# A nanobody against ribosome-binding factor A

The surface that this nanobody covered on ribosome-binding factor A from *Clostridium perfringens* took in several strands and their adjoining loops, part of a helix near the N-terminus, and one face of the C-terminal helix. All structures and binding outcomes here were computed predictions, not experimental measurements.

Target sequence: MANFRGKRINEEVRKEVSDIIRNQIKDPRLTAMVSVTQVEVTKDLRYAKVFVSLFAKNDEEKEESLKALKSSAGFIRREVGNRVKLRSTPEILFEEDNSIDNAMYIESLLNKIKEK

Starting nanobody: AVQLQASGGGFVQPGGSLRLSCAASGFIDRISITGWFRQAPGKEREFVSAISESRESTYYADSVKGRFTISRDNSKNTVYLQMNSLRAEDTATYYCARIDLGVDGFGMIEIVEPVWGQGTQVTVSS

Residues are numbered sequentially along each chain, not by an antibody scheme. Each mutant was made from the current lead, the best design up to that point, and compared with it.

## CDR3 across the helices and strands

Gly105Gln in CDR3 ranked higher than the starting nanobody and became the current lead. Both glycine and glutamine only grazed the target's Arg22, so the contacts did not explain the gain.

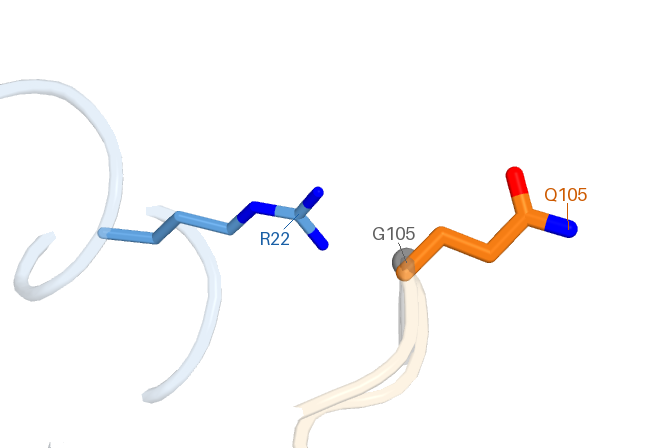
Gly105Gln near the target's Arg22, with the old side chain in gray, the new one in orange and target residues in blue. Dashes in these pictures mark polar contacts in a single prediction; the text goes by what most predictions agree on, which may be fewer bonds.

Predicted affinity increased with Pro114Val, late in CDR3, and the edit was kept. Valine lay against the target's Ile113, as proline had, but the whole nanobody shifted. Its Phe37 moved from the target's Leu110 to Ile113, its Ile31 reached the target's Met33, and its Glu44 formed a salt bridge with the target's Lys114, while some contacts with the C-terminal helix were lost. Removing the rigid proline ring may have allowed a better overall fit.

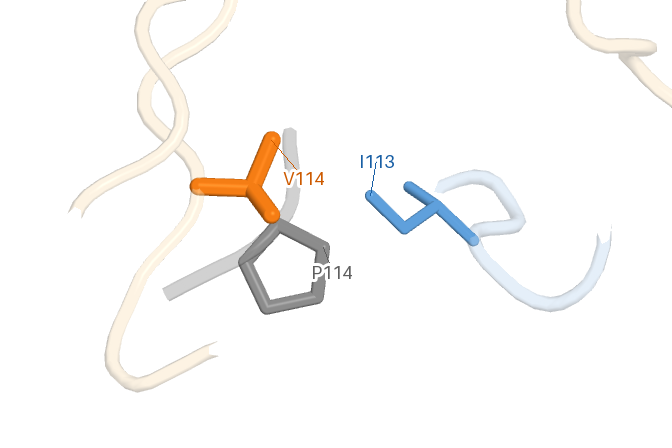
Pro114Val beside the target's Ile113.

Gly102Trp/Val103Met ranked far lower and was discarded. In the current lead, Gly102 had brushed the target's Met33 and Val103 had rested on it, whereas the mutant could not be placed reliably on the target. The larger side chains may have crowded this strand, although neither edit could be blamed individually.

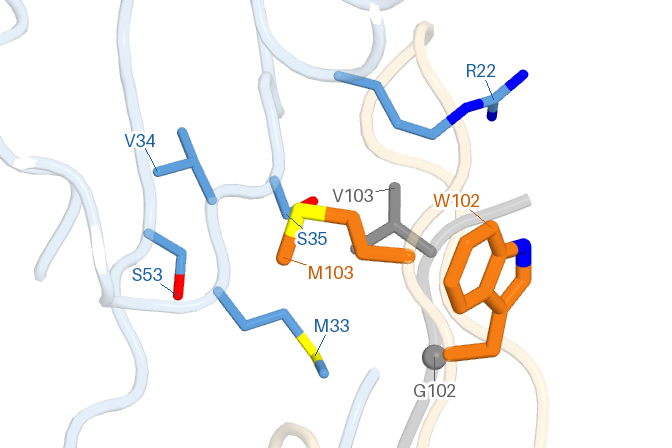
Gly102Trp/Val103Met laid onto the earlier design's pose, near the target's Arg22, Met33, Val34, Ser35 and Ser53.

Ile109Pro was predicted to impair binding and was not retained. Isoleucine had spanned the target's strands and C-terminal helix. Proline preserved a backbone hydrogen bond to the target's Tyr105 but lost contact with the target's Met33, Phe55 and Leu109, suggesting that the compact ring filled this nonpolar junction less well.

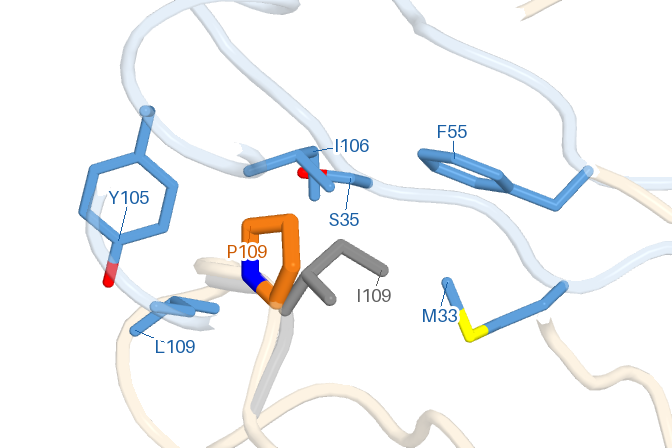
Ile109Pro among the target's Met33, Ser35, Phe55, Tyr105, Ile106 and Leu109.

With Ile99Lys, at the base of CDR3, predicted affinity decreased sharply, and isoleucine stayed. Nonpolar contacts with the target's Leu110 and Ile113 gave way to a hydrogen bond to the backbone of its Lys112, and the binder's Glu44 lost its salt bridge. The new bond was probably poor compensation for putting a charge beside a hydrophobic surface.

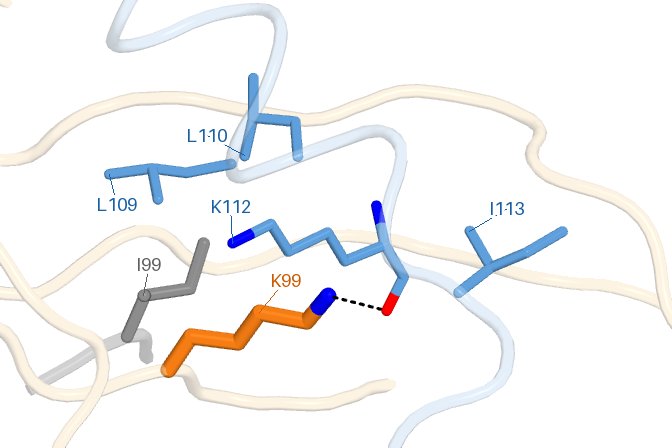
Ile99Lys beside the target's Leu109, Leu110, Lys112 and Ile113.

## CDR1 and CDR2 around the target's Phe55

Glu56Ala in CDR2 left the ranking about the same, and the current lead stood. Glutamate had formed a salt bridge with the target's Lys62 while lying near its acidic Asp59 and Glu96. Alanine made no lasting contact, so the lost attraction and the relieved repulsion may have cancelled.

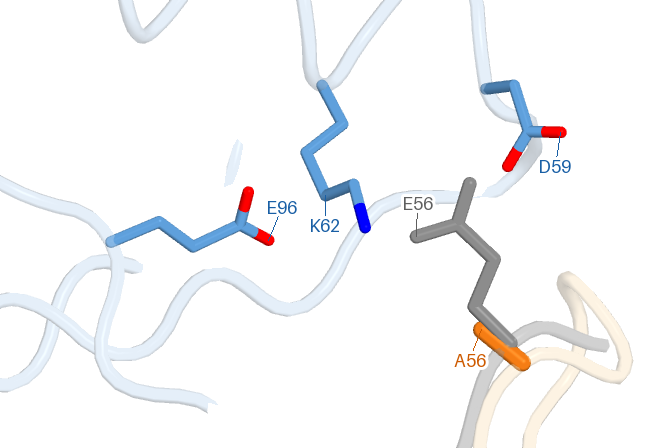
Glu56Ala near the target's Asp59, Lys62 and Glu96.

Ile31Met/Tyr59Ile, spanning CDR1 and CDR2, ranked lower and was set aside. Met31 still met the target's Met33 and Phe55, but no longer its Ala56 and Lys57. Ile59 kept the target's Ile106 and Glu107 but fell short of its Leu110, and the binder's Glu56 lost its salt bridge. Either edit, or both, could have been responsible.

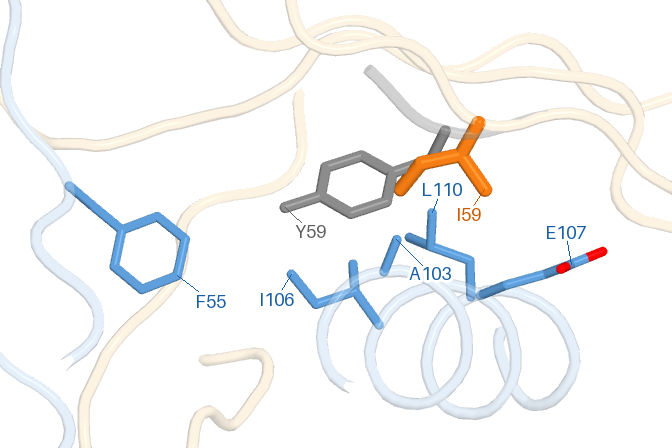
Tyr59Ile with the target's Phe55, Ala103, Ile106, Glu107 and Leu110.

Ile33Leu in CDR1 was predicted to improve binding and was carried forward. Isoleucine had touched the target's Phe55, while leucine also reached its Leu110. Moving the branch point outward apparently let a side chain of the same size bridge strand and helix. Elsewhere, the binder's Glu53 gained a salt bridge with the target's Lys57, and that of the binder's Glu44 was lost.

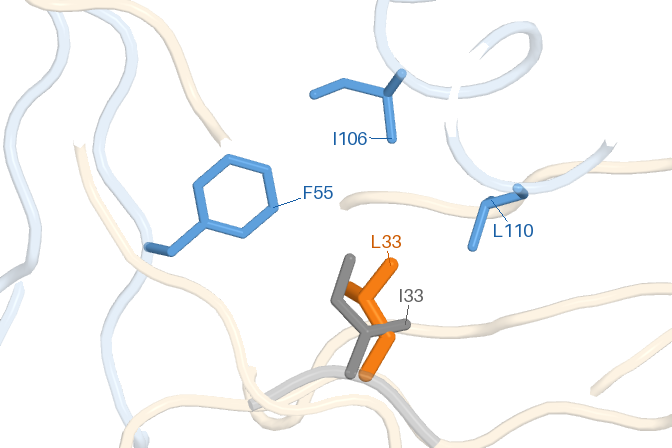
Ile33Leu with the target's Phe55, Ile106 and Leu110.

Ile31Met on its own ranked far lower and was dropped. Methionine touched the same target residues as isoleucine: Met33, Phe55 and Ala56. Around it, however, the binder's Leu33 lost the target's Phe55, the binder's Ile109 lost the target's Met33, and the salt bridge of the binder's Glu53 disappeared. The shorter, branched isoleucine may have held these neighbors in register.

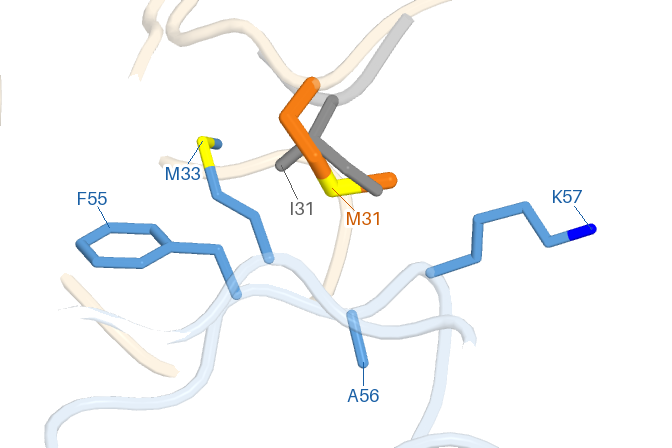
Ile31Met beside the target's Met33, Phe55, Ala56 and Lys57.

## The N-terminal helix and the polar rim

Phe106Asp in CDR3 increased predicted affinity and entered the current lead. Both residues made a backbone hydrogen bond to the target's Arg14, and the binder's Glu44 regained its salt bridge. A carboxylate plausibly suited the target's basic Arg14 and Lys15 better than an aromatic ring, although aspartate formed no salt bridge of its own.

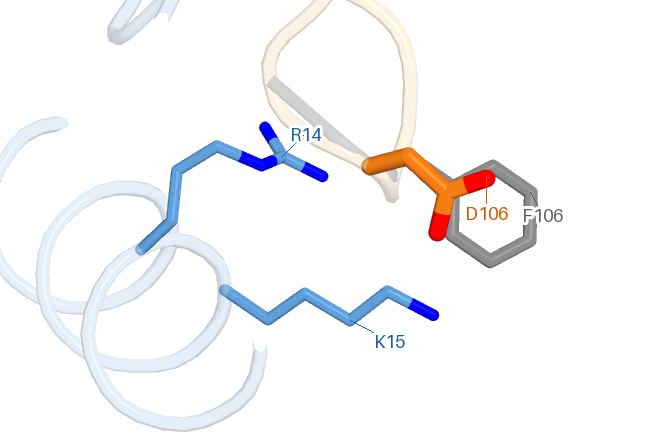
Phe106Asp near the target's Arg14 and Lys15.

Ile28Thr/Gly107Tyr ranked higher, and both edits were retained. In CDR3, Tyr107 kept glycine's backbone hydrogen bond to the target's Ser35, lay along Lys15, Ser18, Asp19 and Arg22 of the target helix, and hydrogen-bonded to Asp19. In CDR1, Thr28 made a backbone hydrogen bond to the target's Lys57, which isoleucine had scarcely reached. The binder's Arg55 also gained a salt bridge with the target's Asp59. Tyrosine supplied the more conspicuous new contacts, but the two edits were not tested separately.

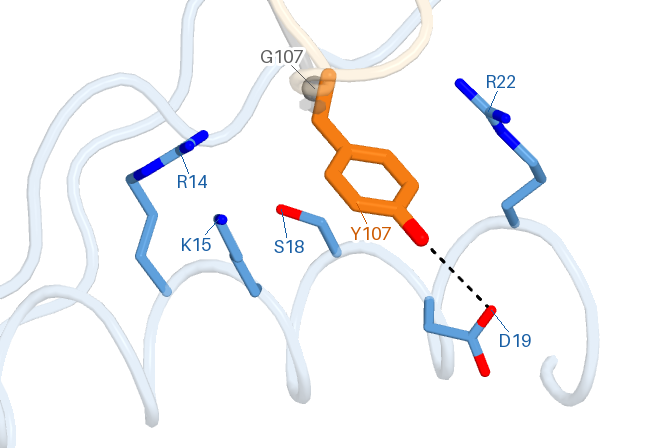
Gly107Tyr with the target's Arg14, Lys15, Ser18, Asp19 and Arg22.

Arg55Lys/Glu110Lys left predicted affinity essentially unchanged and was not adopted. In CDR2, Lys55 gave up arginine's salt bridge with the target's Asp59, while CDR3 position 110 only skimmed the target's Leu109 with either charge. That bridge may have contributed little, unless the two edits offset each other.

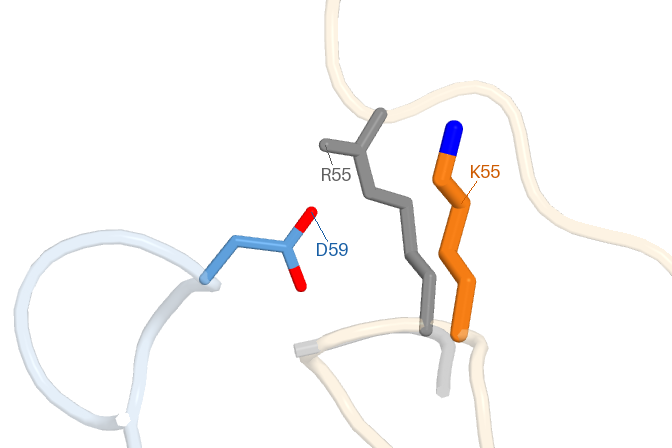
Arg55Lys near the target's Asp59.

Ser54Tyr in CDR2 was predicted to impair binding severely, so serine remained. Serine had sat against the target's Asn58 and Asp59, and tyrosine extended to its Ala56 and Lys62 as well. Yet the binder's Leu33 and Ser52 both lost the target's Phe55, and the binder's Arg55 approached the like charge of the target's Lys62. The bulky ring seemed to gain contact at the rim at the expense of central packing.

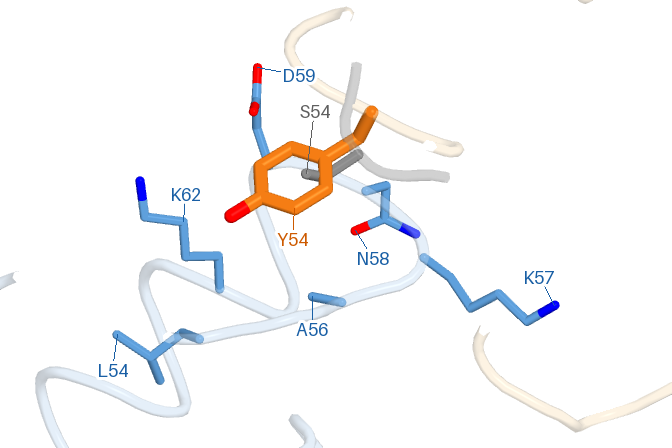
Ser54Tyr among the target's Ala56, Lys57, Asn58, Asp59 and Lys62.

## The target's Met33 and its surroundings

Ile109Pro, made again in the current lead, ranked far lower and was rejected. This time proline kept the target's Met33, but it again lost the target's Phe55, as did the binder's Ser52. The loss of Phe55 in both backgrounds suggested that reaching this ring was an important part of isoleucine's role.

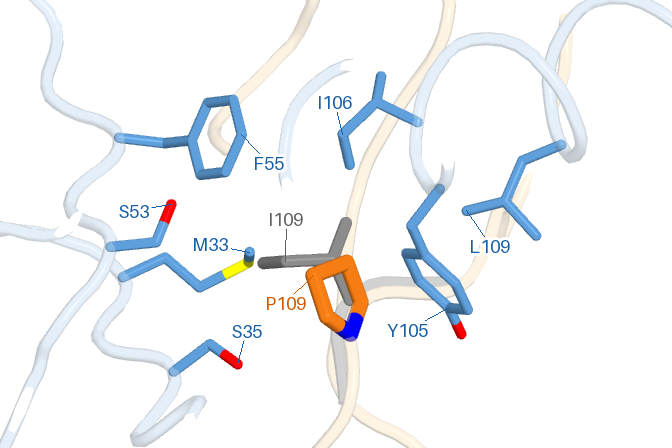
Ile109Pro with the target's Met33, Ser35, Phe55, Tyr105 and Ile106.

Gly102Val in CDR3 decreased predicted affinity and was not kept. Valine, like glycine, made only glancing contact with the target's Met33, so direct contacts offered no explanation. Together with the earlier tryptophan-containing mutant, the result hinted that the loop needed glycine's small size or backbone freedom.

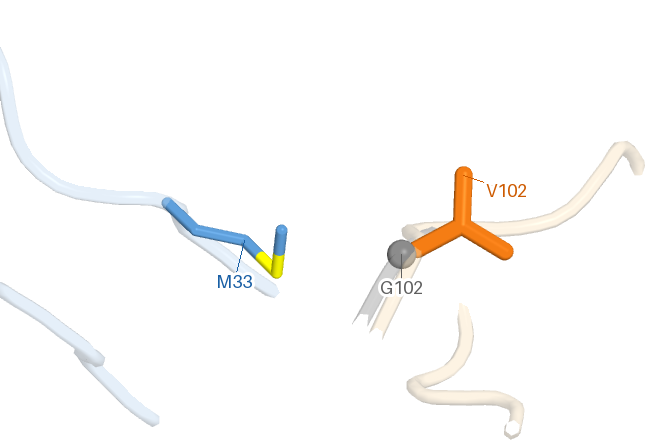
Gly102Val beside the target's Met33.

Asp106Lys ranked lower, leaving aspartate in place. The backbone hydrogen bond to the target's Arg14 survived, but the binder's Tyr107 lost the target's Lys15. Since phenylalanine, aspartate and lysine all made the same backbone bond, the preference for aspartate probably reflected its charge near this basic stretch of helix.

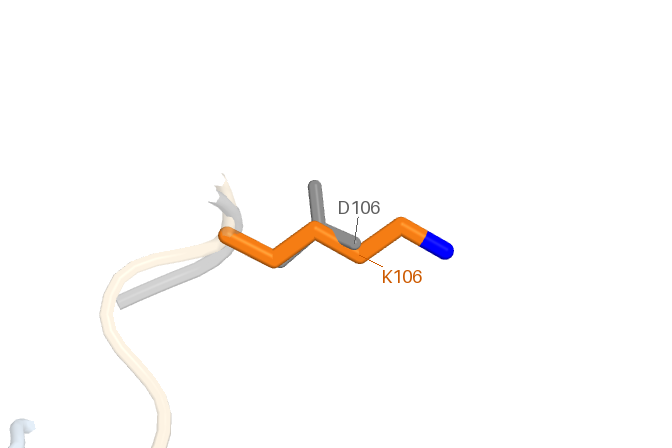
Asp106Lys, with no target residue close enough to be drawn.

Ile31Pro/Glu56Gly was predicted to impair binding and was passed over. Pro31 retained the target's Met33 and Phe55 but lost its Ala32 and Lys57, and the binder's Arg30 lost a backbone hydrogen bond to that lysine. Gly56 shed both the salt bridge and the repulsions of glutamate. The earlier tolerance of alanine at 56 pointed toward proline as the cause, though glycine could also have loosened CDR2.

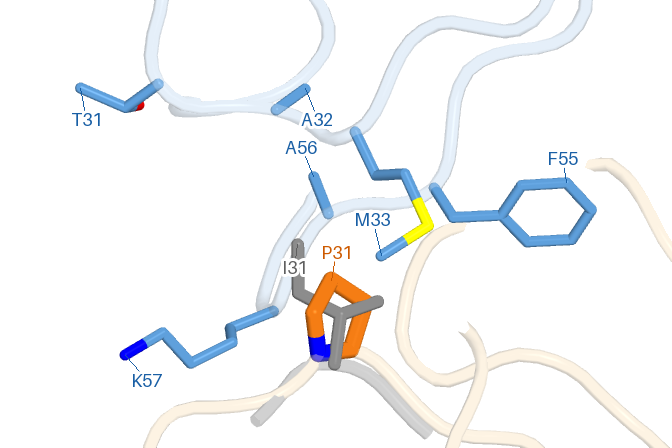
Ile31Pro among the target's Ala32, Met33, Phe55, Ala56 and Lys57.

## The interface as a whole

The best design combined Ile28Thr, Ile33Leu, Gly105Gln, Phe106Asp, Gly107Tyr and Pro114Val. It ranked far higher than the starting nanobody, and its interface was predicted with confidence.

Final nanobody: AVQLQASGGGFVQPGGSLRLSCAASGFTDRISLTGWFRQAPGKEREFVSAISESRESTYYADSVKGRFTISRDNSKNTVYLQMNSLRAEDTATYYCARIDLGVDQDYMIEIVEVVWGQGTQVTVSS

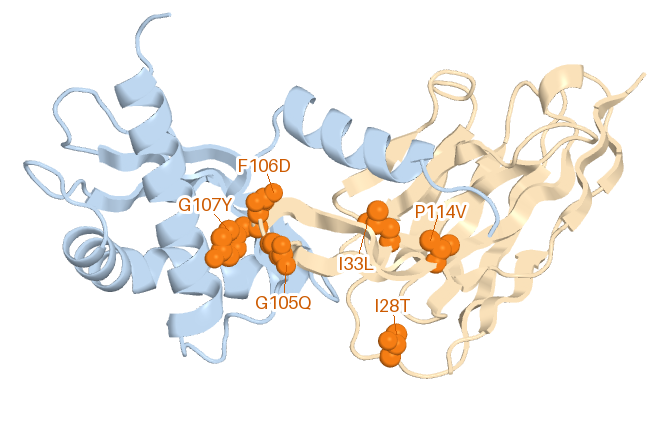
The whole final complex, with the target in pale blue, the binder in pale orange and side chains that differ from the start as orange spheres.

The predictions favored a core of branched, nonpolar side chains. The binder's Ile31, Leu33, Leu101 and Ile109 surrounded the target's Phe55 and Met33, while the binder's Ile99 and Val114, with framework Phe37, Phe47 and Trp116, covered the target's Leu110 and Ile113. Shape mattered as well as hydrophobicity, since leucine was preferred to isoleucine at 33, and isoleucine to methionine at 31.

Toward the target's N-terminal helix, the favored binder carried glutamine at 105, an acidic residue at 106 and tyrosine at 107, the last assessed only together with Thr28 in CDR1. The salt bridges of binder positions 55 and 56 appeared dispensable. The predictions disfavored lysine at 99 or 106, proline at 109 and probably at 31, and added bulk at Ser54 or Gly102. Several of the steepest declines coincided with lost contacts to the target's Phe55, which made the packing around that ring a priority to preserve.